# Fitting a helical minibinder to a DUF2141 protein

The starting design is a 75-residue minibinder that lays helices 1 and 3 against a DUF2141 domain-containing protein from Prevotellaceae.

Target: MKKIMLSATLLMLFSCATFAQNLEITISGIRNSKGKILLMIESDNLKTPNKYMSEITGKSCNFVLNNIQEGTYKISAFHDENGNYEIDKDEKGIPTEGFILKTIKINKTDLVSKKDTKIDTKLFYPKTAE

Starting binder: EELKEKEKDKKKALSLLYKAQSYLENSEDDSEAYKKLKKIAEKYSKLAKKSPGPEAAFYSLKLMRDFSDVLEEEQ

Here is the predicted structure of the unmutated complex.
């Protein structure tokens, strides 16, 4: 009887503590609809990098990583405007297409709030378009 | 506040790319940072060349990310 009640109580506490939260990333500031946006999310709590590729229908794209845990997340993206699947660079080695290199931390307090983590990050274009 | 933070991220990323390029242009540099950057460049450049299009793009992103990480450690 006590073991059964303890197990039921533990299951209820475990259920309340297992909140599913998502990391929502909006990539904004897309200067044109050419090519695609490529996004990579890395973290020690991800077995492999999560990789995304999106067609461009507007000035922003949205991506979701489900069921996140606390930790550091590295968000890397670029706008592959000419579709060559390379980060094009000028003669000095500076990228000519838009990119993002961002790092965020998700803390335990963020997870217990039951609110998704929402990040809006803007593409940085080192060079103006032609 | 958010605009200030985004501008800081852009300046930091660009500064790290300039620093990485400077390290790679100096072939006589024996620093640990240069050795790390050279290994990263060789690894991911080879992988990108051997990979189909989308996979190659992600190796290029990994290269940029790992460059940034090395240069942050040296600061």
């Amino acid at each position: 009887m006590k073991k059964i009640m303890l197990s039921a109580t533990l299951l209820m506490l475990f259920s309340c503590a297992t909140f599913a939260q998502n990391l929502e990333i909006t990539i904004s500031g897309i200067r044109n609809s050419k090519g695609k946006i490529l996004l990579m999310i890395e973290s020690d709590n991800l077995k492999t990098p999560n990789k995304y590729m999106s067609e461009i229908t507007g000035k922003s794209c949205n991506f979701v990583l489900n069921n996140i845990q606390e930790g550091t997340y590295k968000i890397s993206a670029f706008h592959d405007e000419n579709g060559n699947y390379e980060i094009d660079k000028d003669e000095k080695g500076i990228p000519t297409e838009g990119f993002i290199l961002k790092t965020i931390k998700i803390n335990k307090t963020d997870l217990v709030s039951k609110k998704d983590t929402k990040i809006d990050t803007k593409l940085f274009y080192p060079k103006t378009a032609e | 506040e958010e605009l200030k933070e985004k501008e800081k991220d852009k300046k930091k990323a660009l500064s790290l790319l300039y620093k990485a390029q400077s390290y790679l242009e100096n072939s006589e540099d024996d620093s640990e940072a240069y050795k790390k950057l050279k290994k990263i460049a060789e690894k991911y450049s080879k992988l990108a060349k051997k990979s189909p299009g989308p996979e190659a793009a992600f190796y290029s992103l990994k290269l940029m990310r790992d460059f940034s990480d090395v240069l942050e450690e040296e600061q």

Helix 3 lies across the target's strands, with the binder's F58 and L61 near the target's L38 and M40, and its K62 and D69 forming salt bridges. Helix 1 runs past the target's I94, F99 and F124. All structures and binding effects here come from a computer model, with nothing measured. Each step mutates the current lead, the best binder so far, and is compared with it.

## The middle of the interface

What happens with L17->K/A57->K? Predicted affinity falls sharply, and the model cannot place the binder reliably. L17 rests on the target's P95 and F99, and A57 on its F78 and Y85. Long, charged lysines probably suit such nonpolar patches poorly, though either mutation could be responsible.

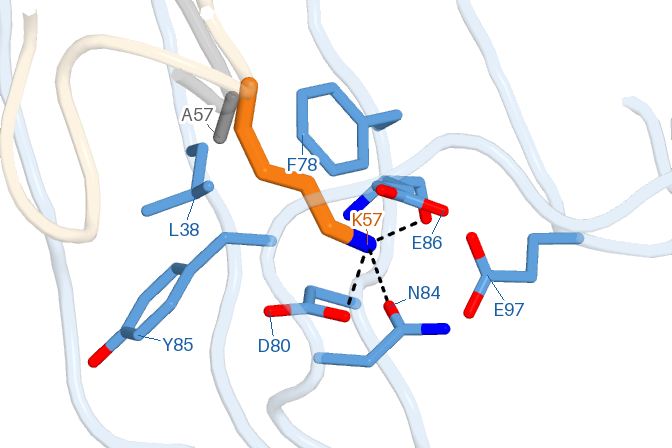
A57->K near the target's F78 and Y85, with the old side chain gray, the new one orange and target residues blue. Each close-up shows one of several predicted models, with close polar atoms joined by dashes; some don't hold up in repeat predictions, and the text doesn't count them.

How does L61->Y/K62->H fare? It is predicted to bind far worse, with no dependable placement. L61 nestles among the target's L38, M40, S76, A77 and F78, while K62 pairs with its E42. Tyrosine may crowd the site, and mostly uncharged histidine may weaken the pairing.

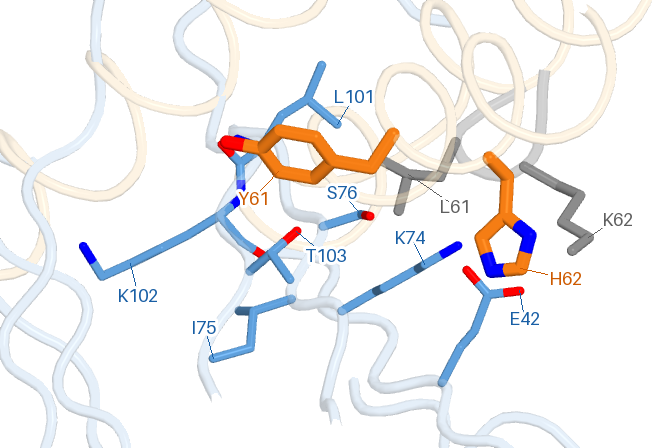
L61->Y/K62->H laid onto the earlier pose, with the target's E42, K74 and S76.

What about L61->T alone? This is predicted to be strongly deleterious, and the binding geometry is uncertain. Shorter and more polar, threonine probably leaves leucine's space underfilled.

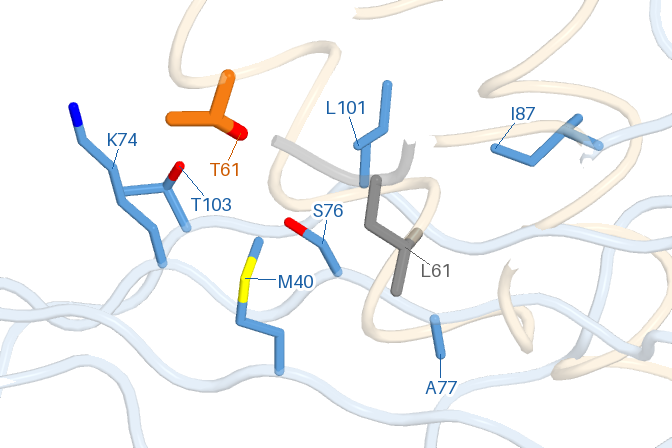
L61->T laid onto the earlier pose, near the target's M40, S76 and A77.

## Helix 1 and the target's loops

Does L14->F/Q21->R change anything? The pair is predicted to be neutral. F14 keeps leucine's contact with the target's F124 and adds P126. R21, like glutamine, hydrogen-bonds to the target's K92 backbone, and also touches G93. The additions bring no clear gain.

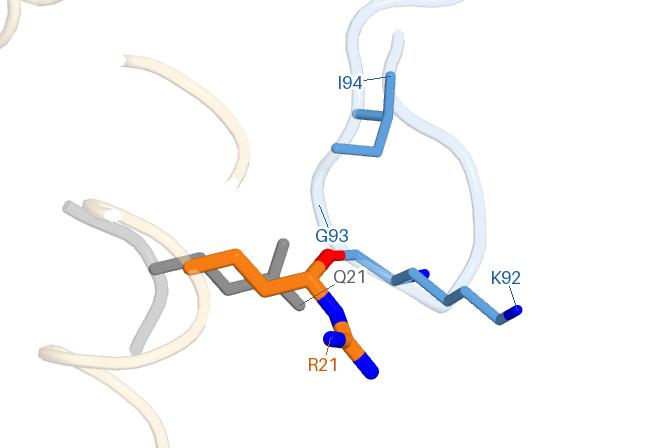
Q21->R beside the target's K92, G93 and I94.

And L14->Y/Y18->K? Predicted affinity rises, and this becomes the current lead. Where L14 meets only the target's F124, Y14 also reaches I94, F99 and P126, while K18 retains tyrosine's contact with I94. The binder's K11 now touches the target's F124, although A57 loses a backbone hydrogen bond to the target's Y85. Broader ring packing may help, but this step does not separate the mutations.

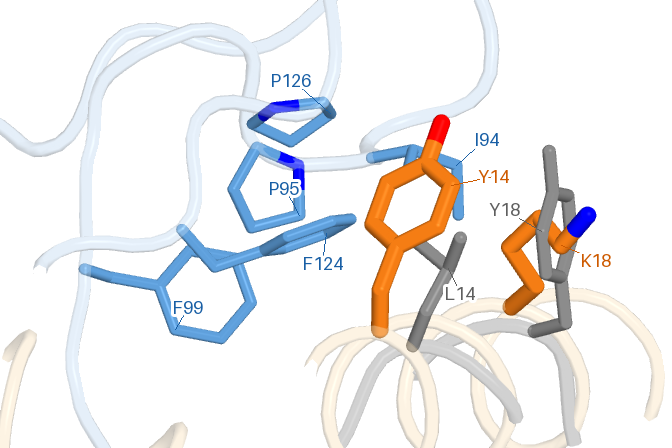
L14->Y/Y18->K among the target's I94, F99, F124 and P126.

## Helix 3 and its surroundings

What does R65->H do? Predicted affinity holds about level. Histidine keeps arginine's hydrogen bonds to the target's S76 and T103 but drops those to the I75 and K102 backbone. The binder's D66 gains a salt bridge with the target's K74, possibly compensating.

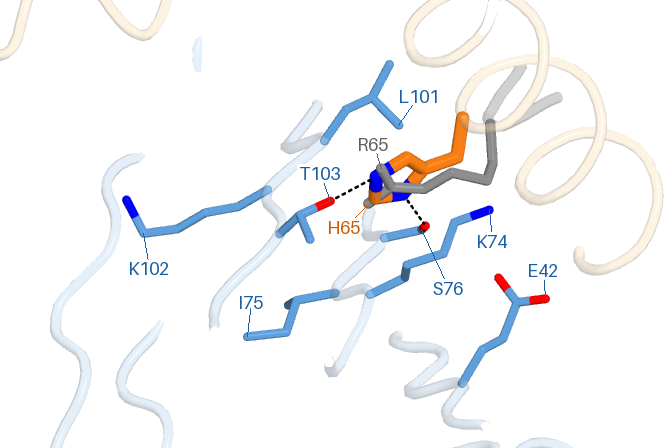
R65->H near the target's K74, S76 and T103.

How does L61->T behave in the current lead? It is again predicted to bind far worse, without a trustworthy pose. Here leucine touches the target's M40, S76, A77, F78 and I87, and the repeated result suggests that this site needs its nonpolar bulk.

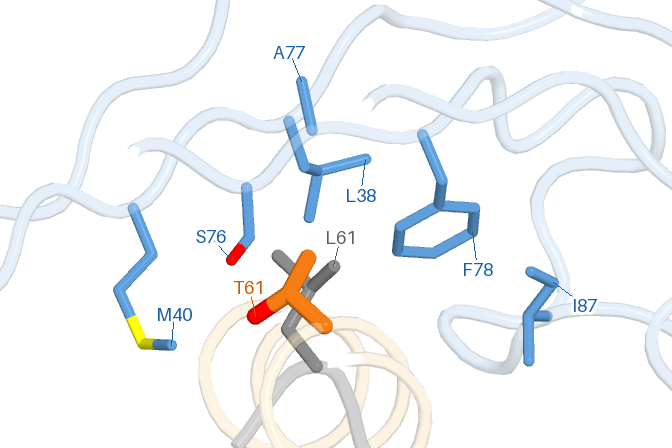
L61->T among the target's M40, A77, F78 and I87.

What follows from F58->V/R65->V? Predicted affinity drops steeply, and no reliable complex emerges. F58 covers the target's L38, M40 and K51, while R65 hydrogen-bonds around its S76 and T103. Valine offers neither a broad ring nor a polar tip, and either loss could matter.

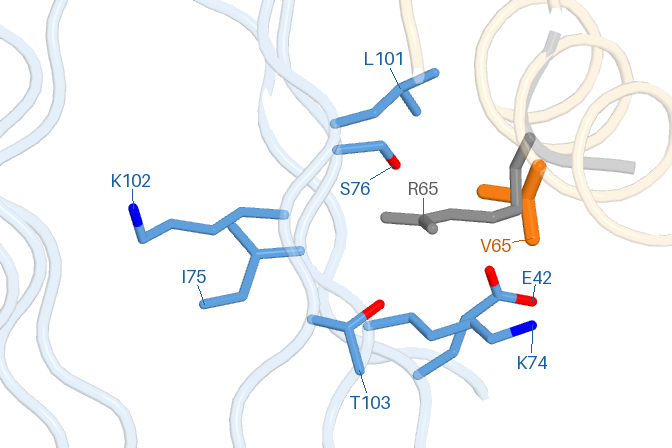
R65->V near the target's S76, K102 and T103.

What comes of Q21->R/G53->Q? The step is predicted to be neutral. R21 preserves the bond to the target's K92 backbone but leaves I94. G53 only grazes the target's Y85, whereas Q53 leans on it and hydrogen-bonds to its backbone, without a net benefit.

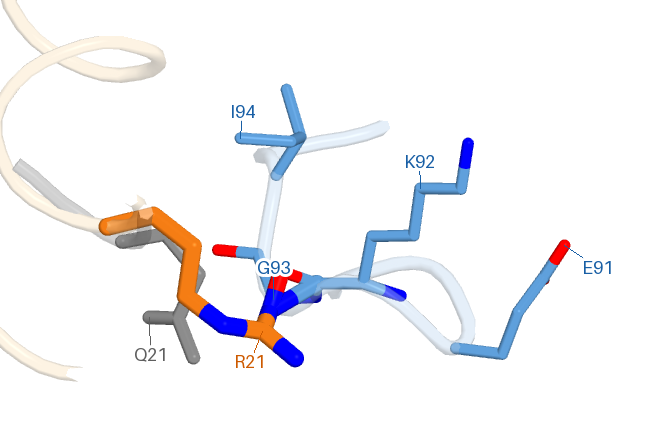
Q21->R alongside the target's E91, K92 and I94.

How does K62->Y compare? It is predicted to bind much worse. Tyrosine stays on the target's M40 and reaches P49 and K51, but gives up the salt bridge to E42. The binder's R65 takes over that pairing and loses its hold on the target's S76 and L101. Positive charge at 62 therefore seems more valuable than extra packing.

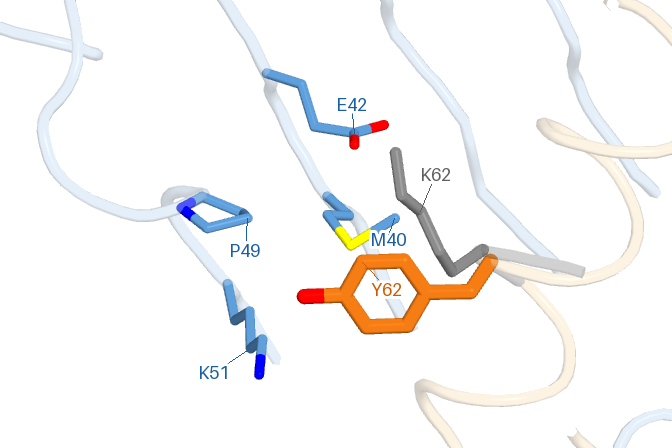
K62->Y with the target's M40, E42, P49 and K51.

What is the effect of Y14->Q/K62->M? It is predicted to be severely deleterious, leaving the pose unresolved. Glutamine removes the ring lying against the target's F99 and F124. Methionine resembles lysine in length but cannot form a salt bridge with the target's E42. Both could contribute.

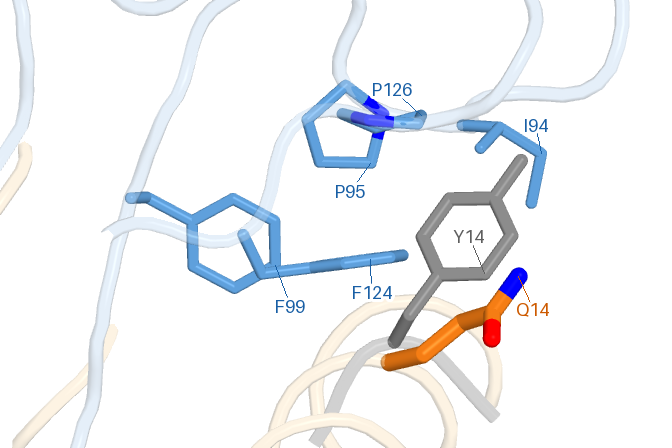
Y14->Q near the target's I94, F99 and F124.

Where does Q21->Y/F58->A lead? Predicted affinity falls. Y21 trades the hydrogen bond to the target's K92 for packing on K89, G93, I94 and P95. A58 keeps only the target's K51, abandoning L38 and M40. Either the lost bond or the lost packing could explain the decline.

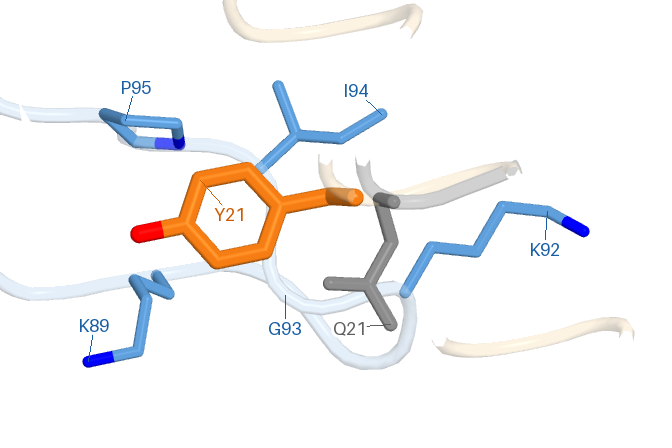
Q21->Y beside the target's K89, K92, I94 and P95.

What does F58->L give on its own? The variant is predicted to bind far worse and has no settled placement. Leucine is still hydrophobic, so phenylalanine's size or flat shape probably matters over the target's L38 and M40.

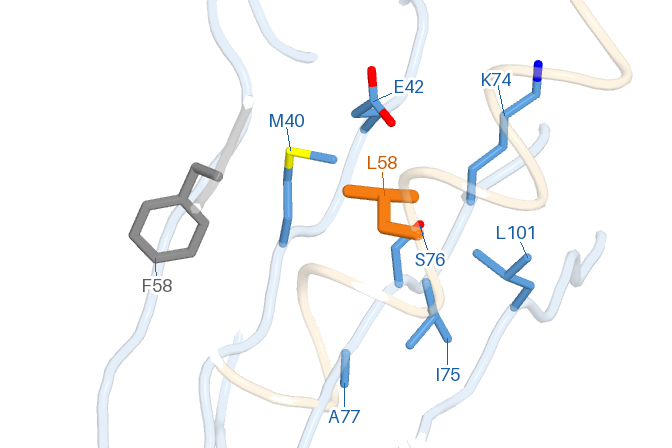
F58->L laid onto the earlier pose, with the target's M40, E42 and S76.

And F58->H? Predicted affinity again plunges, with no credible pose. Histidine's smaller, polar ring is probably a poor match for the same patch. The contacts do not explain why the variant carrying alanine here suffers less.

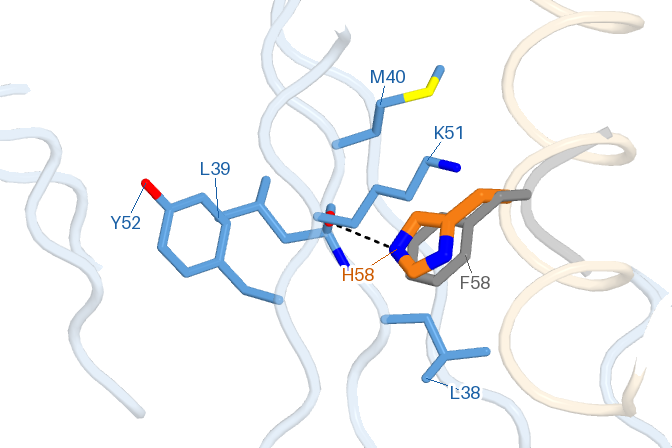
F58->H near the target's L38, M40 and K51.

## Along helix 1

What happens with L17->I? It is predicted to bind worse. Isoleucine keeps the target's P95 and F99 and adds I94, but the binder's Y14 slips off F99, K11 off F124 and A13 off L101. Branching close to the backbone may disturb how the helix sits.

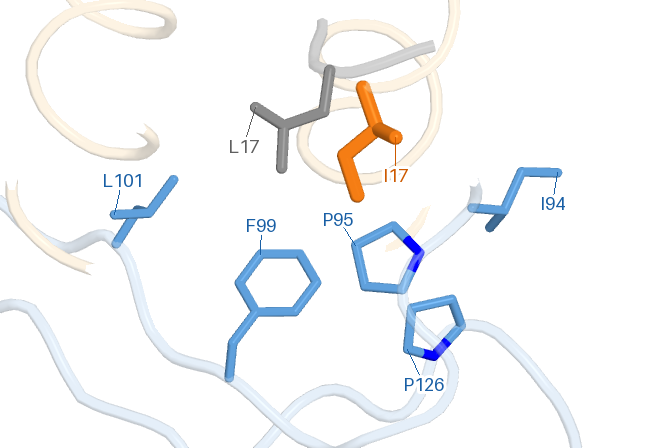
L17->I among the target's I94, P95 and F99.

How does K10->T fare? It is predicted to be beneficial and becomes the current lead. By this stage K10 lies near the target's K122, another positive charge. Threonine instead tucks against the target's F99, I100 and F124 and hydrogen-bonds to the L101 backbone. Reduced repulsion and a closer fit probably both help.

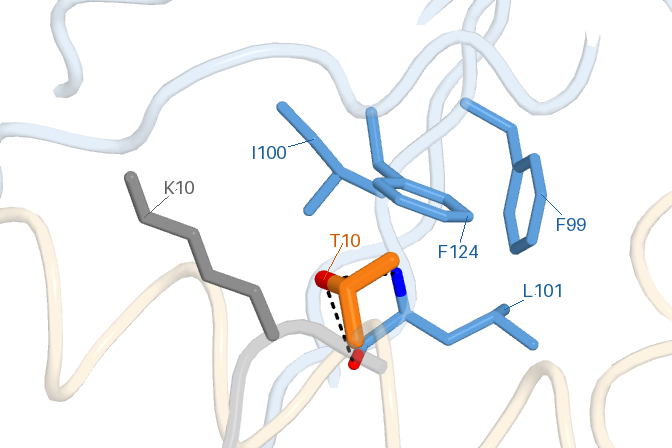
K10->T near the target's F99, I100, L101 and F124, with the old binder laid onto the new pose.

What about D9->E/E25->N? The pair is predicted to bind better and is carried forward. The longer E9 keeps the salt bridge to the target's K102, packs against it and reaches the T103 backbone. E25 only brushes the target's K92, whereas N25 hydrogen-bonds to its backbone. The binder's K6 also gains a backbone bond with the target's K122. Neither mutation can be credited alone.

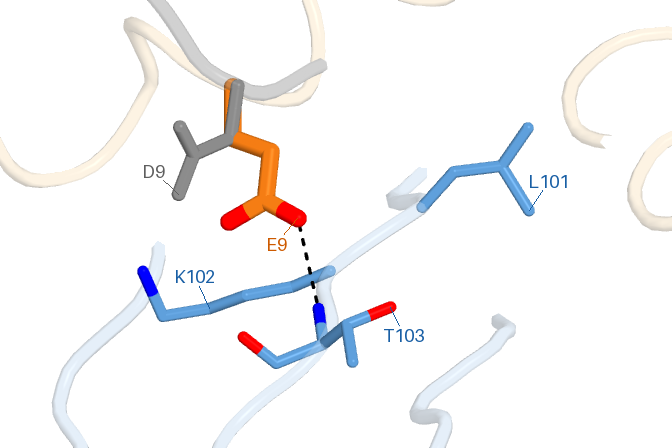
D9->E beside the target's L101, K102 and T103.

## The edges of the helix 3 contact

What does A57->G change? Predicted affinity stays much the same, so the current lead keeps alanine. Glycine loses the packing on the target's F78 and Y85 but forms a backbone hydrogen bond with Y85, which may offset the missing methyl group.

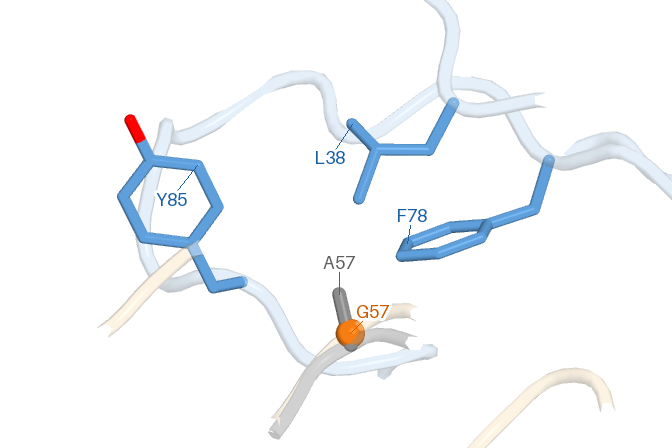
A57->G near the target's L38, F78 and Y85.

How does G53->F/D69->W turn out? It is predicted to be highly deleterious, and the model finds no convincing arrangement. Phenylalanine adds bulk beside the target's Y85, while tryptophan removes the charge that pairs with its K74. Crowding or the lost salt bridge could be the cause.

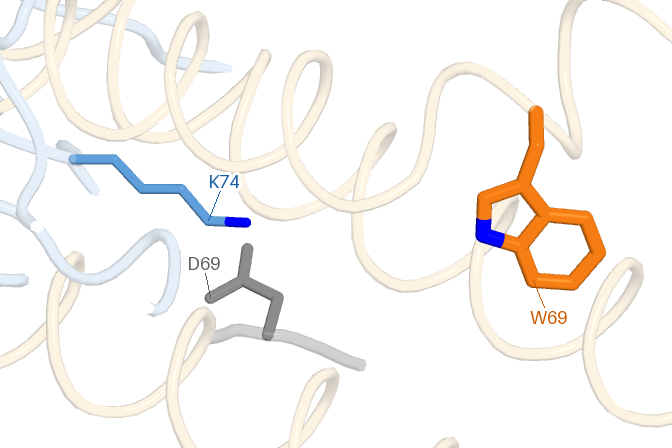
D69->W laid onto the earlier pose, beside the target's K74.

## What this target wants

The best design carries D9->E/K10->T/L14->Y/Y18->K/E25->N. It is predicted to bind far better than the start, with a confidently modelled interface.

Final binder: EELKEKEKETKKAYSLLKKAQSYLNNSEDDSEAYKKLKKIAEKYSKLAKKSPGPEAAFYSLKLMRDFSDVLEEEQ

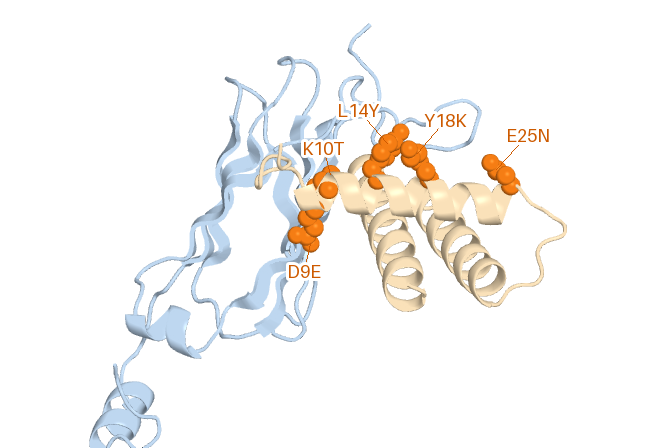
The final complex, with the target pale blue, the binder pale orange and the side chains changed from the start as orange spheres.

On helix 3, the predictions favor the binder's F58 and L61 against the target's hydrophobic patch around M40, and positively charged K62 opposite the target's E42. Position 57 accepts alanine or glycine, and 65 accepts arginine or histidine, both able to hydrogen-bond to the target's S76 and T103.

On helix 1, they favor small, polar threonine at 10 and leucine over isoleucine at 17. Tyrosine at 14 with lysine at 18, and glutamate at 9 with asparagine at 25, are supported as pairs. Position 21 tolerates glutamine or arginine beside the target's K92.

The predictions argue against smaller or polar replacements at 58 and 61, removing the charge at 62, and placing lysine near the target's K122. Combinations that put lysines at 17 and 57, or large rings at 53 and 69, are also disfavored.